The target is the transcription regulator PadR N-terminal domain-containing protein.

Target sequence: MNEITRSYLPMTETAFYILLTLQKVHYGYGIMQDVEKLTNGRIKLGAGTIYGSLSRMEKDQLIEVVGEENRRKSYTATKLGRELLQQEIARISELYHNAIQMEGNNNE

Starting nanobody, numbered sequentially along the chain: QLQLVETGGGLVKPGGSLRLSCVVSGFISSDAAMAWVRQAPGKELEWVSSIDLSDGDTYYEDSVKGRFTISTDNAKNTLYLQMSSLKPEDTAVYYCARLSEETLEFDYWGQGTQVTVSS

Predicted structure:
Amino acid sequence: MNEITRSYLPMTETAFYILLTLQKVHYGYGIMQDVEKLTNGRIKLGAGTIYGSLSRMEKDQLIEVVGEENRRKSYTATKLGRELLQQEIARISELYHNAIQMEGNNNE
Amino acid sequence: QLQLVETGGGLVKPGGSLRLSCVVSGFISSDAAMAWVRQAPGKELEWVSSIDLSDGDTYYEDSVKGRFTISTDNAKNTLYLQMSSLKPEDTAVYYCARLSEETLEFDYWGQGTQVTVSS
């Protein structure tokens, strides 16, 4: 685990969902829409929040700009960003399985 | 037509404080964001801070966290940047800009105000 990856773990929900939606190419507005849809309206990212997160994640090389059309940048996750996402998914999966296992063992 | 005018720049010593103002003339959607962006001599534009107009949530570039505070005064149509613990590396022209919700581009800019941090 490199230093950048370590500093992002555990991920905020904002960083997590942005990185998750950027497994494919997206414009920033599309990220906002997809995160809201994925979370059934629970997470509604404002423009300032998304711009700040994209700026930081690009600086940390977790995402990259892959095009610009009509003044709209499109983004995708880098290899490093995808590796970080996989590490966070593994962390969440462990938490989930341990919780379910202990609740399932909660018999008399 | 949207116009943005920054004021409050100047010369200040390291460790000092300065408050920038951006007076907004015209209409801004409550779903947009306002931001401060700076450019140091010979450097690229660097986003500093933003505030979502819908809920007031704020976001900061790492190097200014804890030192700078963005805020709005809706009654005066004014955006502020309170800067404290200023360092020589904060020397730059500071721009007020609108961040479009639809494009995530800075589509309106002020003329900028110079901040110089020097002993």
């Amino acid at each position: 685990m490199n230093e950048i990856t370590r500093s992002y773990l555990p991920m905020t929900e904002t960083a997590f969902y942005i990185l998750l939606t950027l497994q494919k190419v997206h414009y920033g507005y599309g990220i906002m829409q997809d995160v809201e849809k994925l979370t059934n309206g629970r997470i509604k990212l404002g423009a300032g929040t998304i711009y700040g997160s994209l700026s930081r994640m690009e600086k940390d090389q977790l995402i990259e700009v892959v095009g610009e059309e009509n003044r709209r940048k499109s983004y995708t996750a880098t290899k490093l960003g995808r590796e970080l996402l996989q590490q966070e998914i593994a962390r969440i999966s462990e938490l989930y399985h341990n919780a379910i296992q202990m609740e399932g063992n909660n018999n008399e | 037509q949207l116009q943005l005018v920054e004021t409050g720049g100047g010369l200040v010593k390291p460790g000092g404080s300065l408050r920038l103002s951006c007076v907004v003339s015209g209409f801004i959607s409550s779903d947009a964001a306002m931001a401060w962006v700076r450019q140091a001599p010979g450097k690229e534009l660097e986003w500093v801070s933003s505030i979502d107009l819908s809920d007031g949530d704020t976001y900061y570039e790492d190097s200014v966290k804890g030192r700078f505070t963005i805020s709005t005064d809706n009654a005066k149509n004014t955006l502020y940047l309170q800067m404290s613990s200023l360092k020589p590396e904060d020397t730059a022209v500071y721009y007020c800009a609108r961040l479009s919700e639809e494009t995530l581009e800075f589509d309106y800019w002020g003329q900028g105000t110079q901040v110089t941090v020097s002993s």

Every structure and outcome here is computed, and no binding has been measured.

## Candidate 1: D52Y

The starting nanobody, the first parent, has no reliable pose, so its contacts are unknown. What does D52Y in CDR2 do?

The calculation disfavors it, and the parent stays. Placement remains uncertain, so no contact explains the loss.

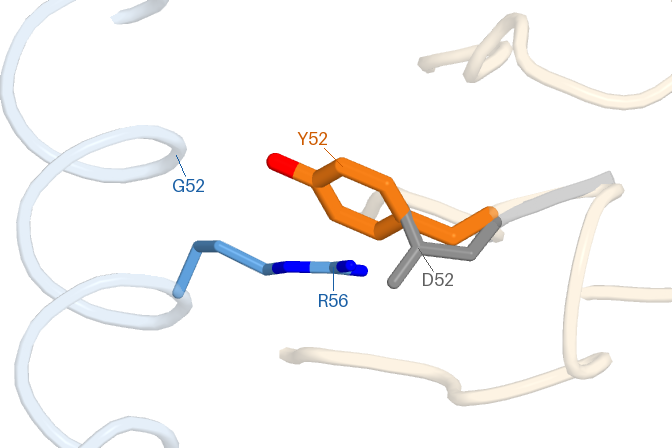
D52Y is shown with the parent overlaid on the new pose, the old side chain gray, the new one orange, and target G52 and R56 blue. Dashes in these pictures mark polar contacts in a single prediction; the text follows the consensus of the predictions, so the two can differ.

## Candidate 2: Y59F

The partners of CDR2 residue Y59 are likewise unknown. Does removing its hydroxyl with Y59F matter?

It makes little difference and is not kept. The model still cannot place the binder reliably.

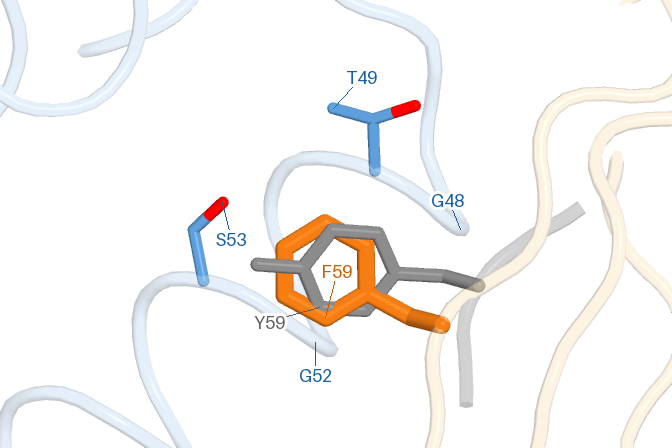
Y59F is shown with target G48, T49, G52 and S53.

## Candidate 3: L104I

L104I moves a side-chain branch in CDR3, where L104 has no established contacts. How does it fare?

It comes out about level, so the parent stays. I104 does rest against target G28, A47, I50 and Y51, but these contacts bring no clear advantage.

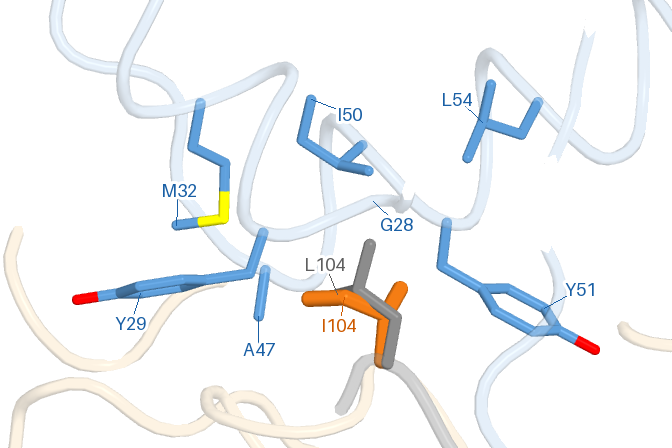
L104I is shown with target G28, A47, I50, Y51 and their neighbors.

## Candidate 4: A33I

What happens when A33I enlarges a CDR1 alanine whose partners are unknown?

The mutation is expected to hurt and is dropped. Isoleucine may be too bulky, but there is no trustworthy pose to confirm this.

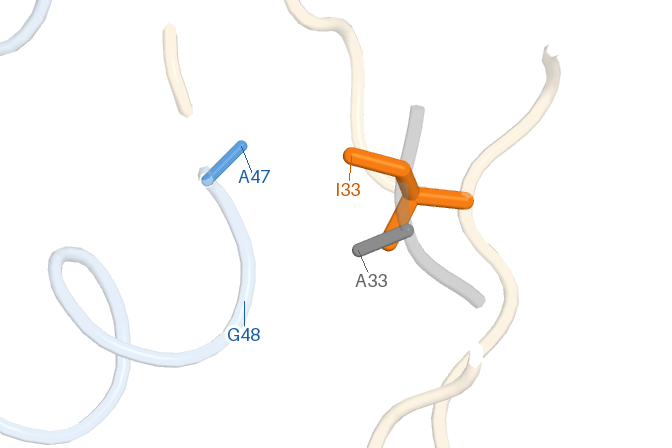
A33I is shown with target A47 and G48.

## Candidate 5: E101P

E101 in CDR3 has no assigned contacts. What follows when E101P removes its charge and restricts the backbone?

The calculation is largely indifferent, and E101 stays. The pose remains unresolved.

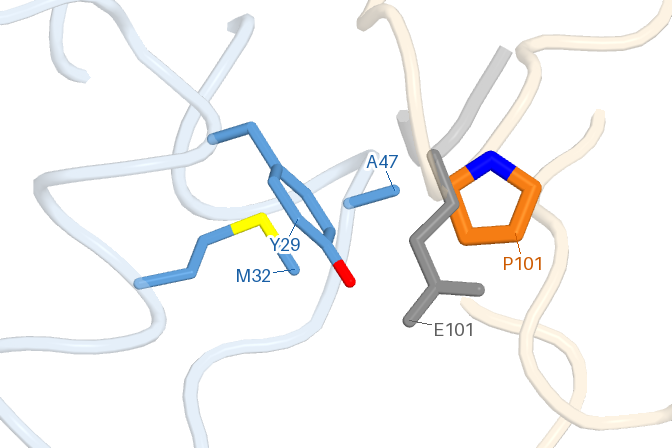
E101P is shown with target Y29, M32 and A47.

## Candidate 6: D52M

With the partners of binder D52 still unknown, how does the flexible, nonpolar replacement D52M compare?

Methionine is disfavored and set aside. The binder's placement is too doubtful to suggest why.

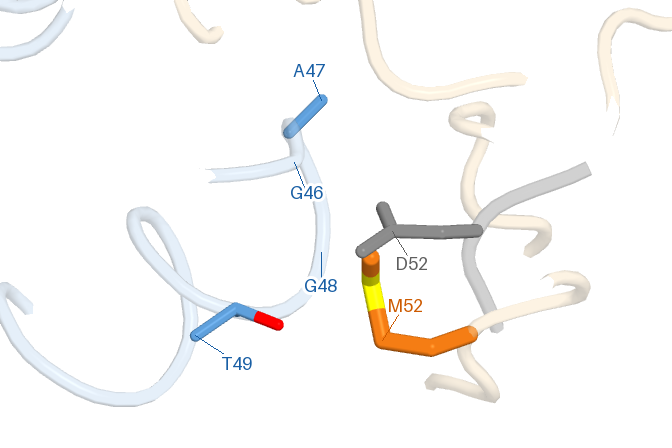
D52M is shown with target G46, A47, G48 and T49.

## Candidate 7: E105F

E105F swaps a CDR3 acid with undetermined contacts for an aromatic ring. What is the effect?

This swap is expected to hurt, so E105 remains. No dependable pose emerges to explain it.

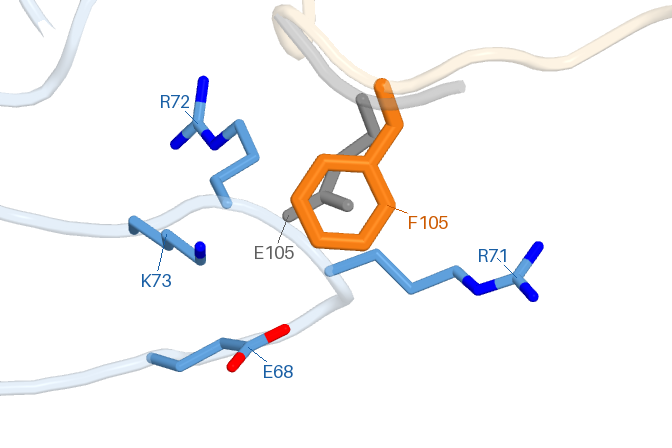
E105F is shown with target E68, R71, R72 and K73.

## Candidate 8: L104G

What comes of L104G, which removes a CDR3 side chain whose contacts in the parent are unsettled?

The prediction hardly moves, and the parent stays. Since neither design is reliably placed, this says little about the position's role in a formed interface.

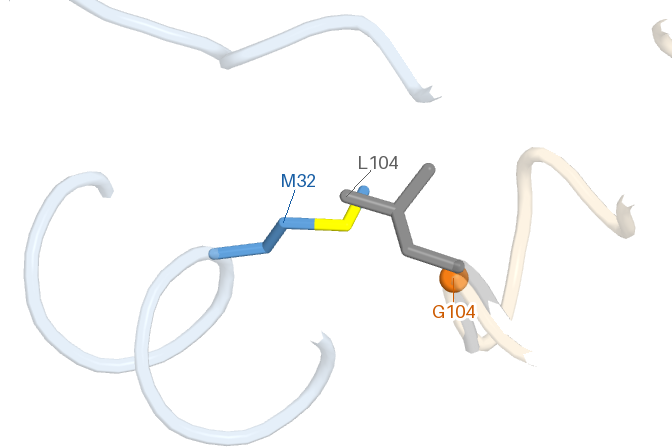
L104G is shown with target M32, the parent overlaid on the new pose.

## Candidate 9: L99I and F106L

Neither L99 nor F106 in CDR3 has known partners. How do L99I and F106L fare together?

The pair is favored by the calculation and becomes the parent. I99 sits against target A47 and Y51, while L106 meets Y51 and hydrogen bonds through its backbone to target R71. The reshaped nonpolar side chains probably fit better around the tyrosine ring, though neither mutation can be credited alone.

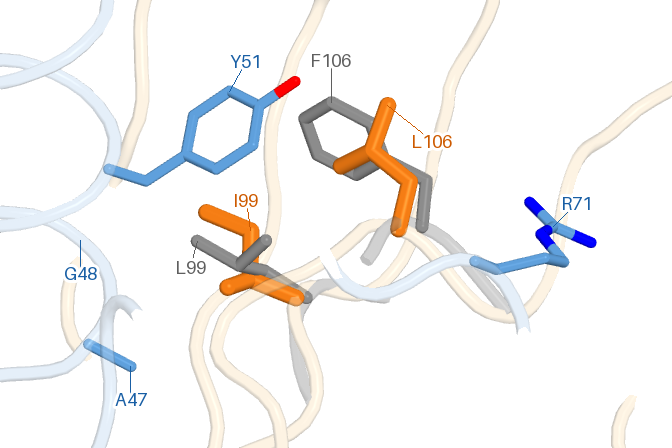
L99I and F106L are shown with target A47, G48, Y51 and R71.

## Candidate 10: A33V and L106E

Binder A33 touches target A47, and binder L106 contacts target Y51 and R71. What do A33V and L106E do?

Together they are expected to hurt, and both are dropped. V33 touches target A47 and G48, while E106 lies against target Y51 and hydrogen bonds to it. Binder A35 also reaches Y51. However, binder D52 loses its contact with target G46 and its bond to the A47 backbone, and binder I99 loses A47. These losses may outweigh the gains, with either mutation potentially responsible.

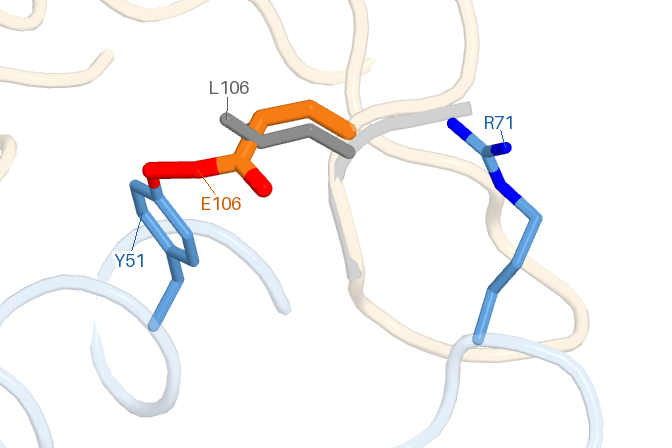
L106E is shown with target Y51 and R71.

## Candidate 11: Y59Q

Y59 in CDR2 lies against target G48 and T49 and hydrogen bonds to T49. How does Y59Q compare?

The calculation favors it, making this the new parent. Q59 still touches target T49 and now hydrogen bonds to target R56. A slimmer, flexible side chain may suit this helical surface better than a ring.

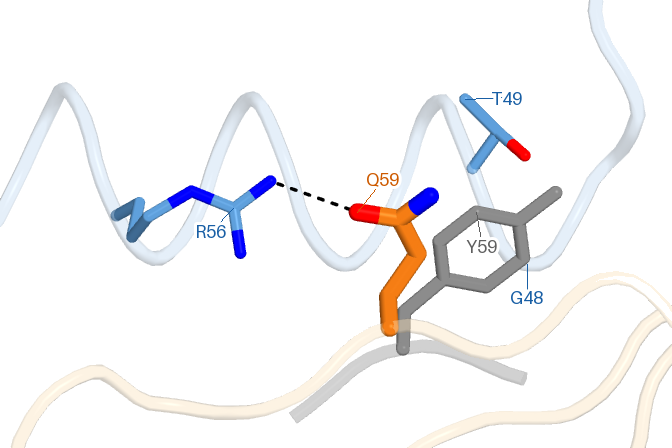
Y59Q is shown with target G48, T49 and R56.

## Candidate 12: D52W

Binder D52 touches target G46 and hydrogen bonds to target T49 and the backbone of A47 and G48. What does D52W do?

It is strongly disfavored and is discarded. The binder no longer has a reliable pose. Aspartate is well suited to accepting hydrogen bonds from exposed backbone amides at the start of a helix, a role that bulky tryptophan presumably cannot fill.

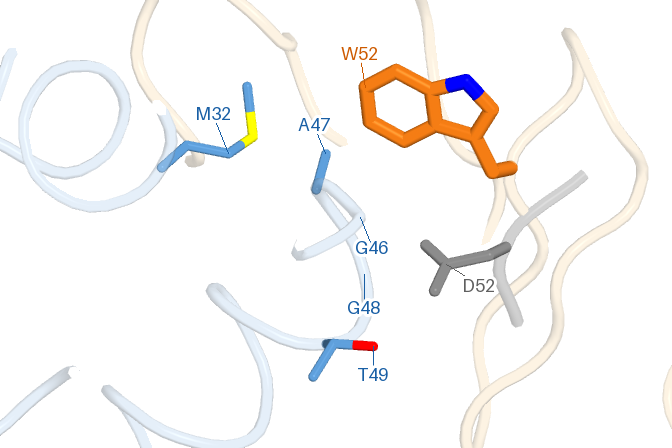
D52W is shown with target M32, G46, A47, G48 and T49.

## Candidate 13: E101Y and L106Y

In CDR3, E101 only grazes target Y29, M32 and A47, while L106 rests on target Y51. What follows from E101Y and L106Y?

The pair is expected to hurt badly, so the parent stays. Y101 settles against target Y29 and M32, and Y106 touches and hydrogen bonds to target Y51. Binder D52 gains a bond to the target's T49 backbone, but binder I99 loses target A47, and binder E105 loses its bond to the target's K73 backbone. The added bulk may displace CDR3, although the two mutations' effects cannot be separated.

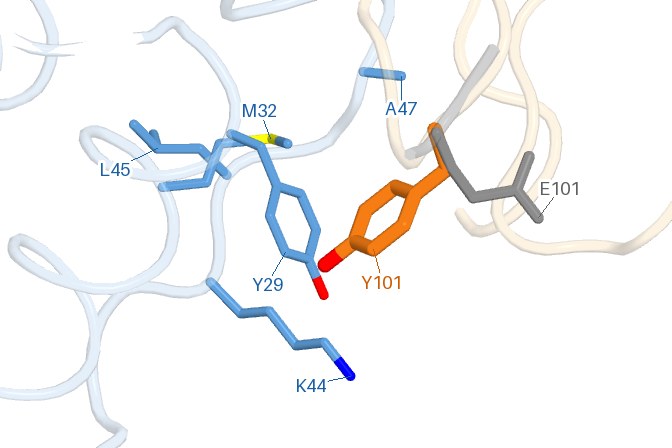
E101Y is shown with target Y29, M32, K44, L45 and A47.

## Candidate 14: Q59L

Binder Q59 touches target T49 and hydrogen bonds to target R56. What happens when Q59L makes it nonpolar?

The result is roughly a tie, and Q59 stays. L59 contacts target G52 instead. This suggests that the bond to R56 is dispensable, or that the new packing compensates.

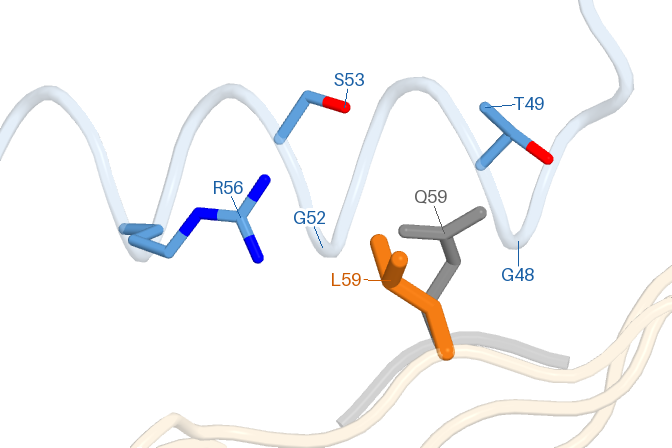
Q59L is shown with target G48, T49, G52, S53 and R56.

## Candidate 15: L104I

L104 in CDR3 now lies against target G28, Y29, M32, A47 and I50. How does L104I fare in this parent?

Here it is expected to help and is carried forward. I104 gives up target M32, gains Y51 and keeps the rest. Branching nearer the backbone may fit this patch better. The same mutation is neutral in candidate 3, so its benefit seems to depend on the mutations adopted since.

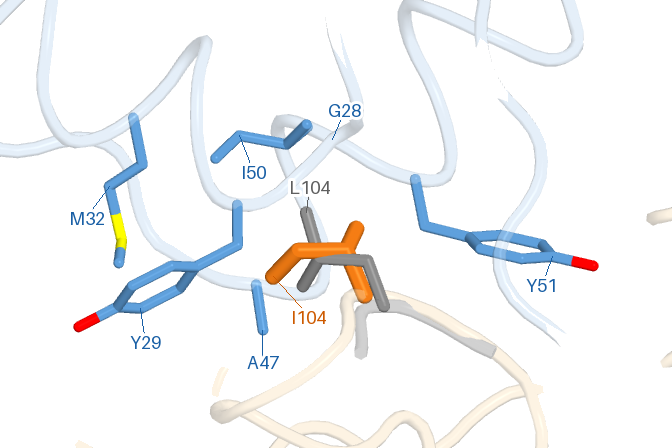
L104I is shown with target G28, Y29, M32, A47, I50 and Y51.

## Candidate 16: Q59Y

Binder Q59 still contacts target T49 and bonds to target R56. What does restoring tyrosine with Q59Y do?

The reversal is disfavored by the calculation, and the parent stays. Y59 merely brushes target T49 and makes no bond to R56. Because leucine also lacks that bond yet ties with glutamine, a poorly fitting ring is the likelier cause.

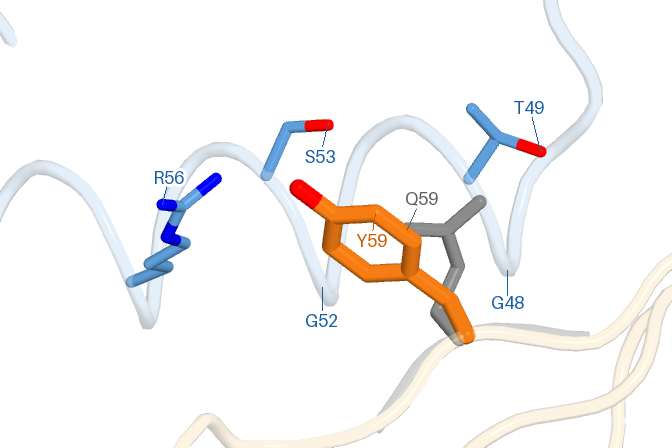
Q59Y is shown with target G48, T49, G52, S53 and R56.

## What the predictions favor

The best design is candidate 15, which carries Y59Q, L99I, L104I and F106L. It is strongly favored over the start, and its interface is predicted with confidence.

Final sequence: QLQLVETGGGLVKPGGSLRLSCVVSGFISSDAAMAWVRQAPGKELEWVSSIDLSDGDTQYEDSVKGRFTISTDNAKNTLYLQMSSLKPEDTAVYYCARISEETIELDYWGQGTQVTVSS

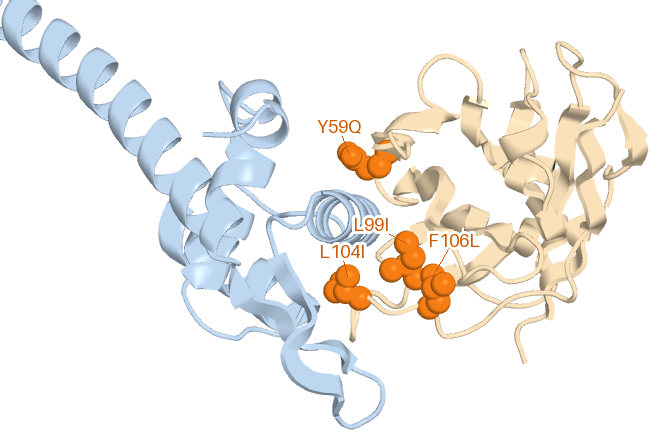
The whole complex is shown with the target pale blue, the binder pale orange, and the side chains that differ from the start as orange spheres.

The predictions favor medium-sized aliphatic side chains in CDR3 around target Y51. Binder I99, I104 and L106 all meet that ring, and both isoleucines also reach target A47. Nearby, binder T103 and E105 rest on target R72, and E105 hydrogen bonds to the target's K73 backbone.

In CDR2, they favor aspartate at 52, bonding to the target helix that begins with A47, G48 and T49. Every replacement tried there is disfavored. Position 59 does best with a nonaromatic side chain, either glutamine or leucine.

The framework also contributes modelled contacts, though no candidate tests them. Binder W47 covers target Y51, G52 and S55, binder S50 bonds to the target's G48 backbone, and binder E46 and E61 form salt bridges with target K59. Binder D62 touches target R56 but sits near the like charge of target D60.

For predicted binding, the binder changes to avoid are replacing D52, tyrosine at 59, isoleucine at 33, phenylalanine at 105, and the pairs A33V with L106E and E101Y with L106Y. Both pairs add contacts while disturbing existing ones, which suggests that the calculation favors preserving the snug fit around target A47 and Y51 over simply touching more of the surface.